Side-chain replacements in a minibinder against an AraC family regulator

The target is an AraC family transcriptional regulator from Bacillota, possibly a single domain of it. Its site combines helices, strands and loops, with many aromatic and aliphatic side chains and several acidic ones.

Target sequence: MRTVLDIKPFENEFEIFTMPKVRVIGKEARCGGALGNTAPALAQETIFSSSYKILEKLPRALNYGCGWTCDYDAETDTFSYIVGFITPADTPVPEGFTYRDSPATLCARGLIGEDAGQTIKRAKELGYVTNWEDCPWNSAFYILDEEEVWMQPNLAPCHWLVPVKTA

Starting binder, 81 residues: GQFDKFNKAYDKASPEQKKKLLELLKKFKKNRDILLKKFKKMAKSAGGSIGNIMLQVAKIFTLNKLQRAFDKRIDKIMEER

Backbone model:
Amino acid sequence: MRTVLDIKPFENEFEIFTMPKVRVIGKEARCGGALGNTAPALAQETIFSSSYKILEKLPRALNYGCGWTCDYDAETDTFSYIVGFITPADTPVPEGFTYRDSPATLCARGLIGEDAGQTIKRAKELGYVTNWEDCPWNSAFYILDEEEVWMQPNLAPCHWLVPVKTA
Amino acid sequence: GQFDKFNKAYDKASPEQKKKLLELLKKFKKNRDILLKKFKKMAKSAGGSIGNIMLQVAKIFTLNKLQRAFDKRIDKIMEER
């Protein structure tokens, strides 16, 4: 049985699956609308700091770093962006970090090298729609392990996750 | 910074280790160029600003992972017996 949150090296399949209850832990910023694109600065400050050493030691539901979007505000077209790791449910949050909890959620996992929009399109072709009504997050990605990045640089090695439901 | 570990290893390396390190550096640069080109293509095809924002973060993560894989391989070359 394949674990819901793992991918095998060199395996590239679109998948509808149930992601178990998880907690994302990381650093966050507000992004979009009049605020502009704050996410690259957040990523730089998080990944290239002593904070990242703490994050790397957390237990993981996925072995790879992630980006996570939530708290979309349609009035301002802004959202929260978290750079961090997807951890098992109820993982203790170290001082100075933020978190979000996700219930068990039906997800579309995109092909390597595709973005959230392309992932949504594939899900719609199979009779699914986005589930932003019942899910406290909008989209996420996670990256492949450093060995996979080295071995397959041409695959732009991340998977997008989008919450879905049957139409 | 990006090549500090490589340069330090190269200065200490035997002739055989230097050859392996130079081949590794060539591979790193090729892989980096491939990744940068791929992310540029993905950014051009992204339909919205949110998608482009997330791709920029994914690029930063991915380049960091490539650097770590490179550094790990330097360590393995320098551990020869």

All structures and binding outcomes here were computational predictions, not measurements. Each variant was built on and compared with the reference, meaning the best design up to that point.

Variant 1. With K38A in binder helix 2 and A58I and K65I in helix 3, predicted binding was unchanged. A38 only grazed target A156, while I58 extended alanine's contact with target F141 to I143, C158 and W160. I65 kept the lysine's packing partners and added target Y64. Gains and losses may have cancelled, and the set was not kept.

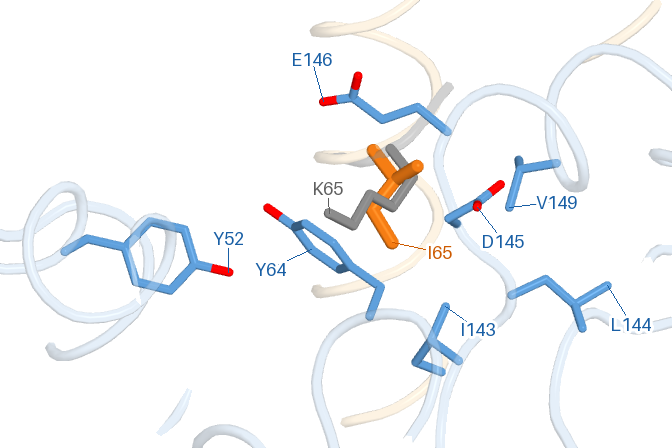
K65I near target Y64, I143, E146 and V149, with the old side chain gray, the new one orange and target residues blue. Here and below, any dashes link polar atoms that lie close in one sampled model; a bond that most other predictions lack is treated as absent in the text.

Variant 2. I53G, A58V and L66P, all in helix 3, were predicted to destabilize the complex severely. No reliable pose emerged to compare with the old packing of I53 on target C31 and N37, A58 on F141, and L66 on V149 and W150. Glycine and proline both tend to disrupt helices, a plausible cause, but no replacement could be blamed individually. All were dropped.

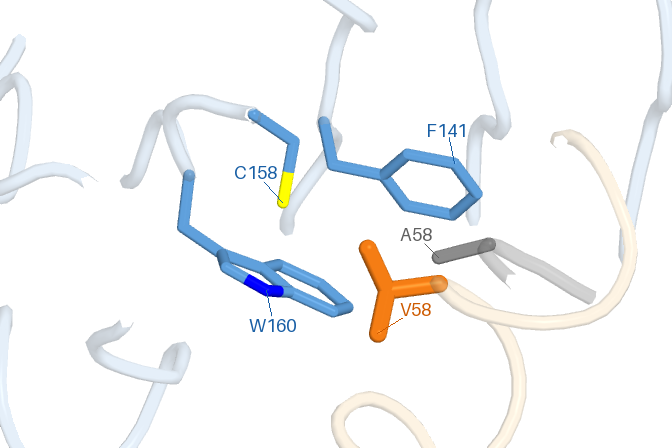
A58V with target F141, C158 and W160.

Variant 3. M54F in helix 3 left predicted affinity about the same. Methionine had touched target T69, Y81, A140, F141 and W160, whereas phenylalanine retained only the last two. Aromatic packing perhaps made up for the flexible chain's wider reach. M54 stayed.

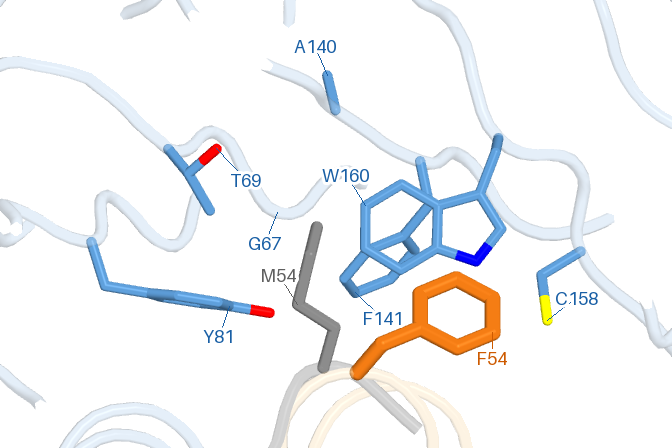
M54F among target T69, Y81, A140, F141 and W160.

Variant 4. A58F made no real difference to predicted binding. The ring kept alanine's contact with target F141 and added I143, P157 and C158. There was evidently room for a large hydrophobic group, but no reward for it, so alanine remained.

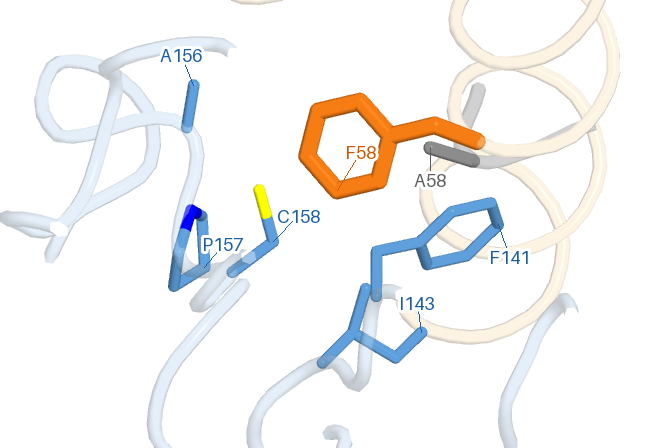
A58F beside target F141, I143, P157 and C158.

Variant 5. Predicted affinity fell with I50A, L66V and R73A in helix 3. A50 lost target F79, and V66 held W150 but lost V149. A73 gave up both the salt bridge to target E147 and packing on W150. A new salt bridge from binder K65 to target D145 apparently could not offset the three shortened side chains, and the reference stood.

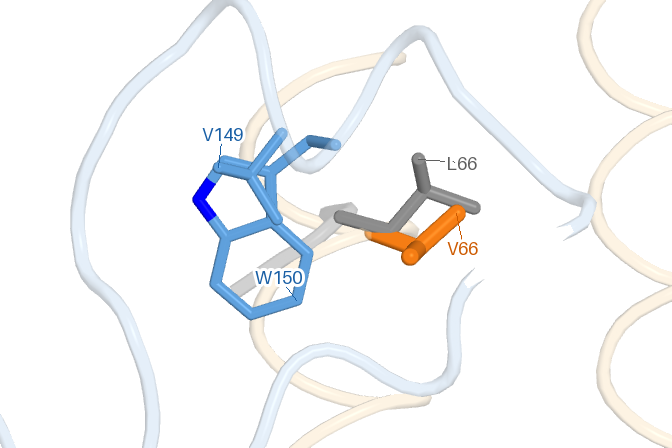
L66V next to target V149 and W150.

Variant 6. For F70Y in helix 3, predicted binding was essentially unchanged. Phenylalanine had rested on target W150, but tyrosine made no lasting target contact, and binder L24, K27 and F28 also lost W150. Binder I53, I60 and F61 gained contacts elsewhere, which may have compensated. F70 was retained.

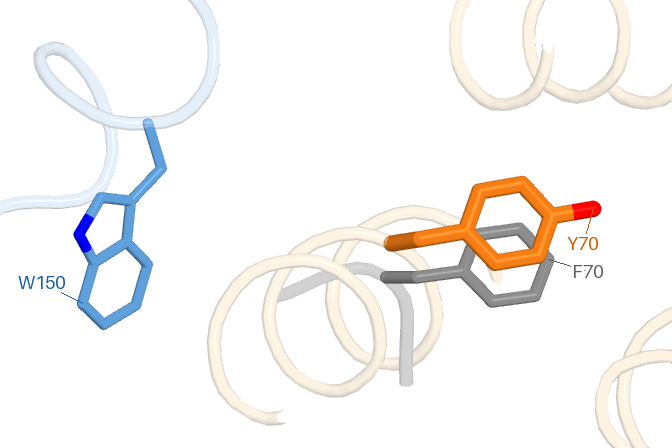
F70Y and target W150.

Variant 7. R68K in helix 3 was neither a better nor a poorer predicted binder. Arginine had formed salt bridges with target E56 and E146, while lysine reached only E56. Binder K65 picked up target D145, possibly balancing the loss. The reference kept R68.

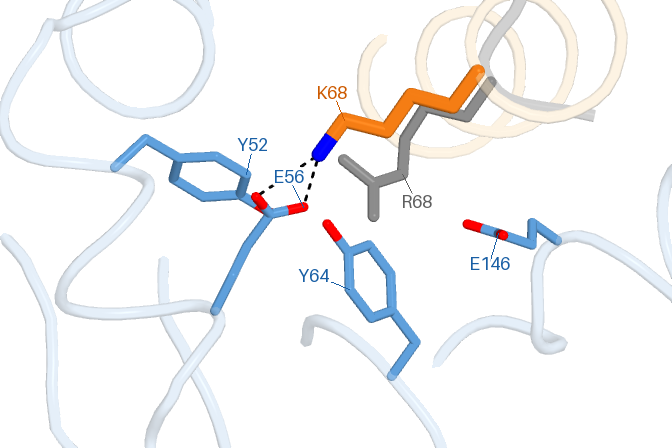
R68K with target Y52, E56, Y64 and E146.

Variant 8. Combining A46V, in the loop before helix 3, with I50M and I53M in that helix raised predicted affinity. V46 packed against target D115, which alanine had hardly reached. M50 added target T69 to its F79 contact, and M53 kept N37 while trading C31 for F79. Flexible methionines may fit around that ring better than branched isoleucines, though the three effects were not separated. This became the reference.

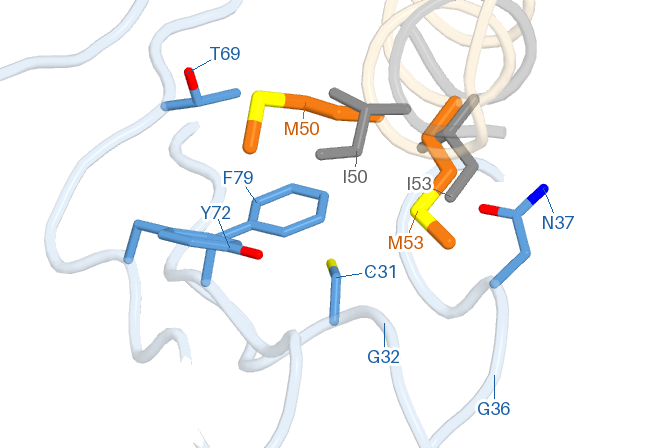
I53M and I50M near target C31, N37, T69 and F79.

Variant 9. F28V and K38L in helix 2, together with V46R and M50W, gave a poorer predicted binder. V28 still touched target W150, but L38 lost the lysine's hydrogen bond to the target N154 backbone and its contact with A156. R46 gained a salt bridge to target D115, and W50 kept F79 while exchanging T69 for Y72. Binder R68 also lost its bridge to target E146. The losses seemingly outweighed the new charge pair, and none of the four was kept.

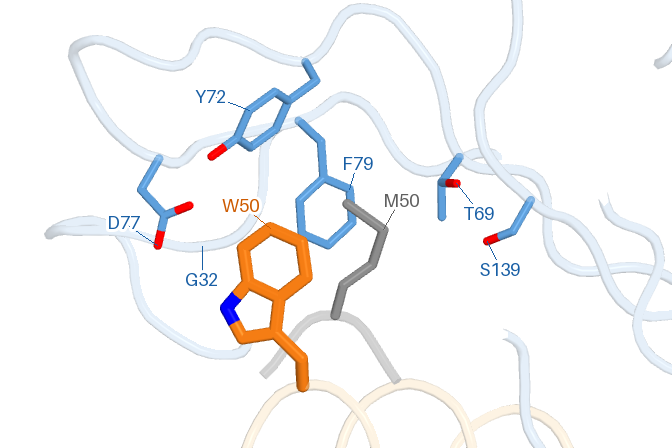
M50W among target T69, Y72 and F79.

Variant 10. R73V alone reduced predicted binding. Valine replaced neither the salt bridge to target E147 nor the packing on W150. Binder R68 also lost its bridge to target E146, and F70 its contact with W150. Together with variant 5, this suggested that arginine's length and charge help secure this end of helix 3. R73 stayed.

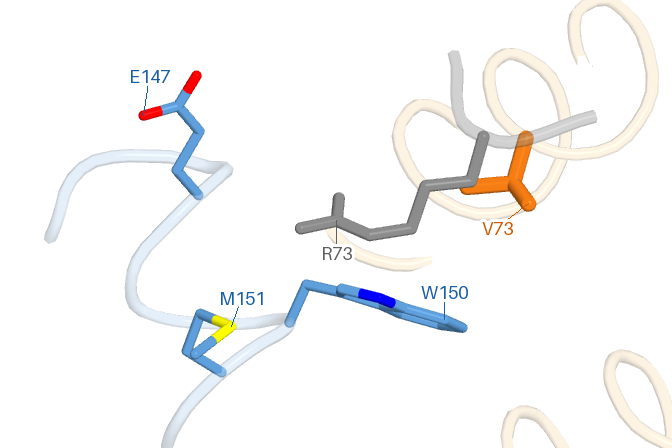
R73V with target E147, W150 and M151.

Variant 11. With M54W, A58D and N64G in helix 3, predicted affinity fell sharply. The original residues had packed on a largely aromatic surface, including target Y81, F141, W160 and F48, and the variant could not be placed with any certainty. A charge against F141, a bulky tryptophan or a helix-loosening glycine could each have contributed. The set was discarded.

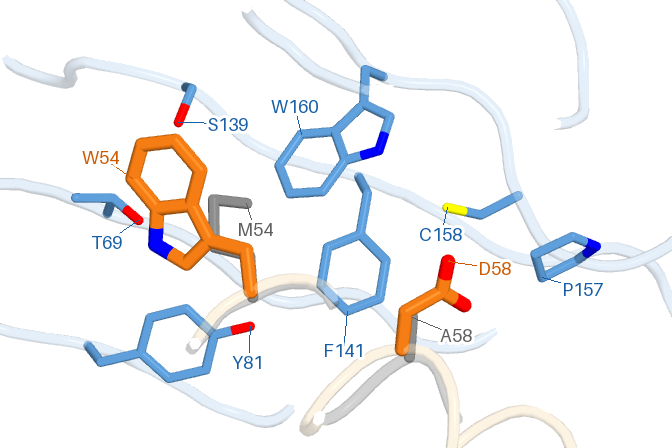
M54W and A58D near target Y81, F141 and W160.

Variant 12. F61H, midway along helix 3, was predicted to stabilize the complex greatly. Phenylalanine had touched target I47, Y52, G65, C66, V83, F141 and I143, while histidine touched only I47 and I143. Binder M54 shifted from target A140, F141 and W160 toward F79, and M53 gained a backbone hydrogen bond to target N37. The smaller, polar ring may have let the helix seat differently, but the contacts did not explain so large a gain. This became the reference.

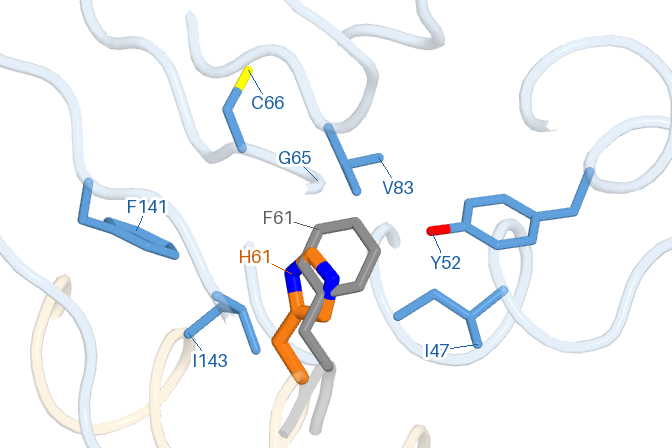
F61H among target I47, Y52, V83, F141 and I143.

Variant 13. Predicted affinity rose with K27E in helix 2. Glutamate preserved the lysine's packing on target W150 and added a hydrogen bond to it. A carboxylate can accept a hydrogen bond from the indole NH, which lysine cannot, and that probably helped. E27 was carried forward.

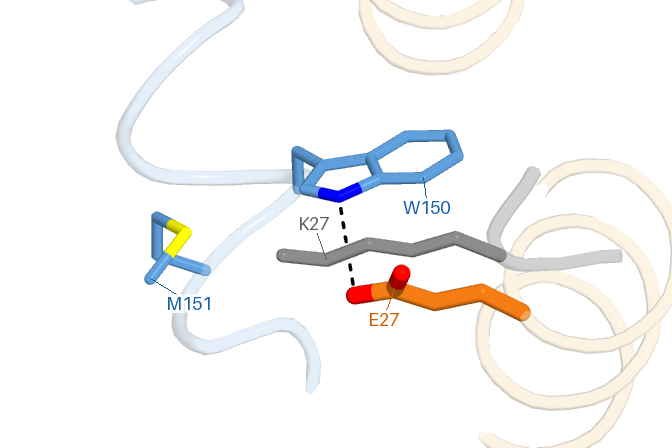
K27E beside target W150 and M151.

Variant 14. L35I in helix 2, with T62A, N64S and D71N in helix 3, improved predicted binding. I35 stayed on target P153, and A62 only brushed V149, where threonine had packed. S64 kept target F48 and exchanged Q44 for I47, while position 71 had no persistent target contact before or after. Smaller residues at 62 and 64 might have eased the fit, but the contacts offered no clear cause. All four entered the reference.

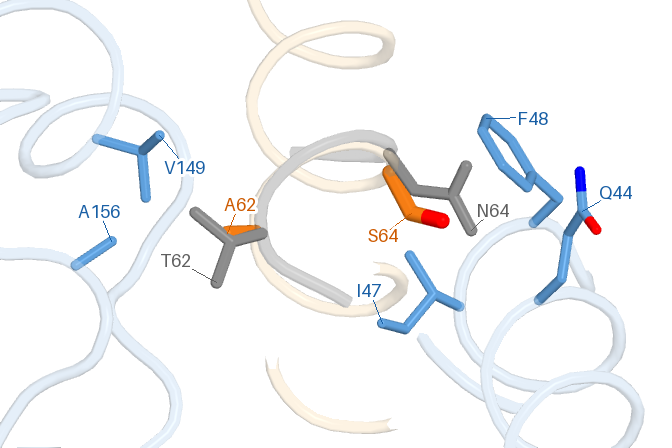
N64S and T62A with target Q44, I47, F48, V149 and A156.

Variant 15. A58M left predicted affinity effectively level. Methionine added target P157 to alanine's contacts with F141 and W160, while binder M54 lost target T69. As with phenylalanine, extra bulk here brought no net benefit, and A58 stayed.

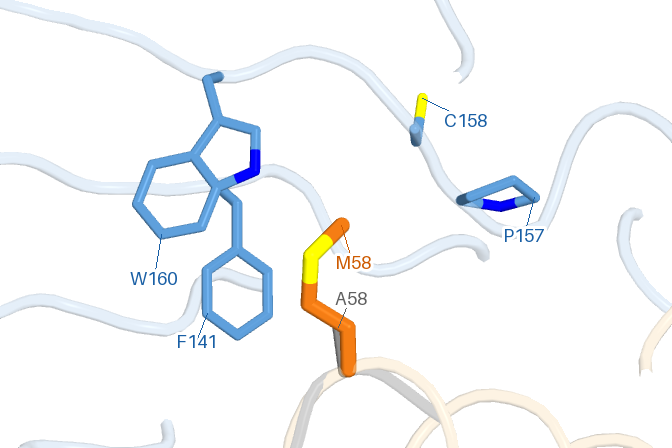
A58M against target F141, P157 and W160.

The best design overall was variant 14, a far better predicted binder than the start, with a confidently modelled interface. It carried K27E, L35I, A46V, I50M, I53M, F61H, T62A, N64S and D71N.

Final binder: GQFDKFNKAYDKASPEQKKKLLELLKEFKKNRDIILKKFKKMAKSVGGSMGNMMLQVAKIHALSKLQRAFNKRIDKIMEER

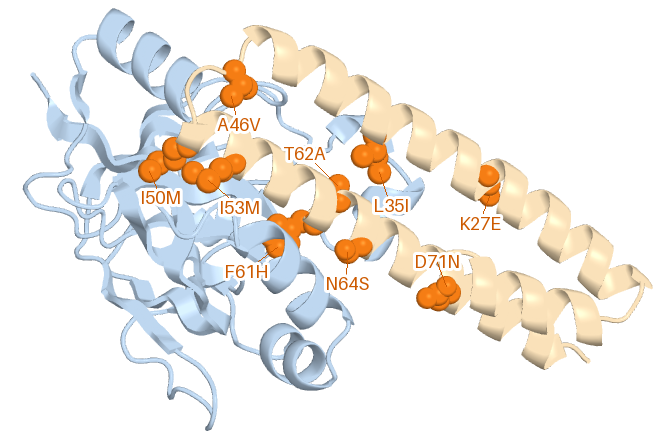
The final complex, with the target pale blue, the binder pale orange and side chains that differ from the start as orange spheres.

The predictions favored a hydrophobic face on helix 3, with binder M50, M53, M54 and V57 covering the target surface around F79, Y81 and F141, and V46 resting on target D115. The methionines at 50 and 53 and that valine were supported only as a group. Binder position 58 tolerated larger hydrophobic residues, but alanine sufficed. Position 61 strongly favored histidine over phenylalanine, and in the final model it hydrogen-bonded to target Y81 while packing on A43, I47, V83, F141 and I143.

Target W150 was the other focus, surrounded by binder L24, F28, L66, A69 and F70, with hydrogen bonds from E27 and, to its backbone, N31. Next to it, the predictions favored long, positive side chains facing the acidic patch. Binder R73 paired with target E147, and R68 with E56 and E146, although lysine was tolerated at 68.

They argued against shortening R73 and against adding bulk merely to gain contacts. Glycine or proline within helix 3 and a charge at 58 also looked best avoided, though these appeared only in combination with other replacements.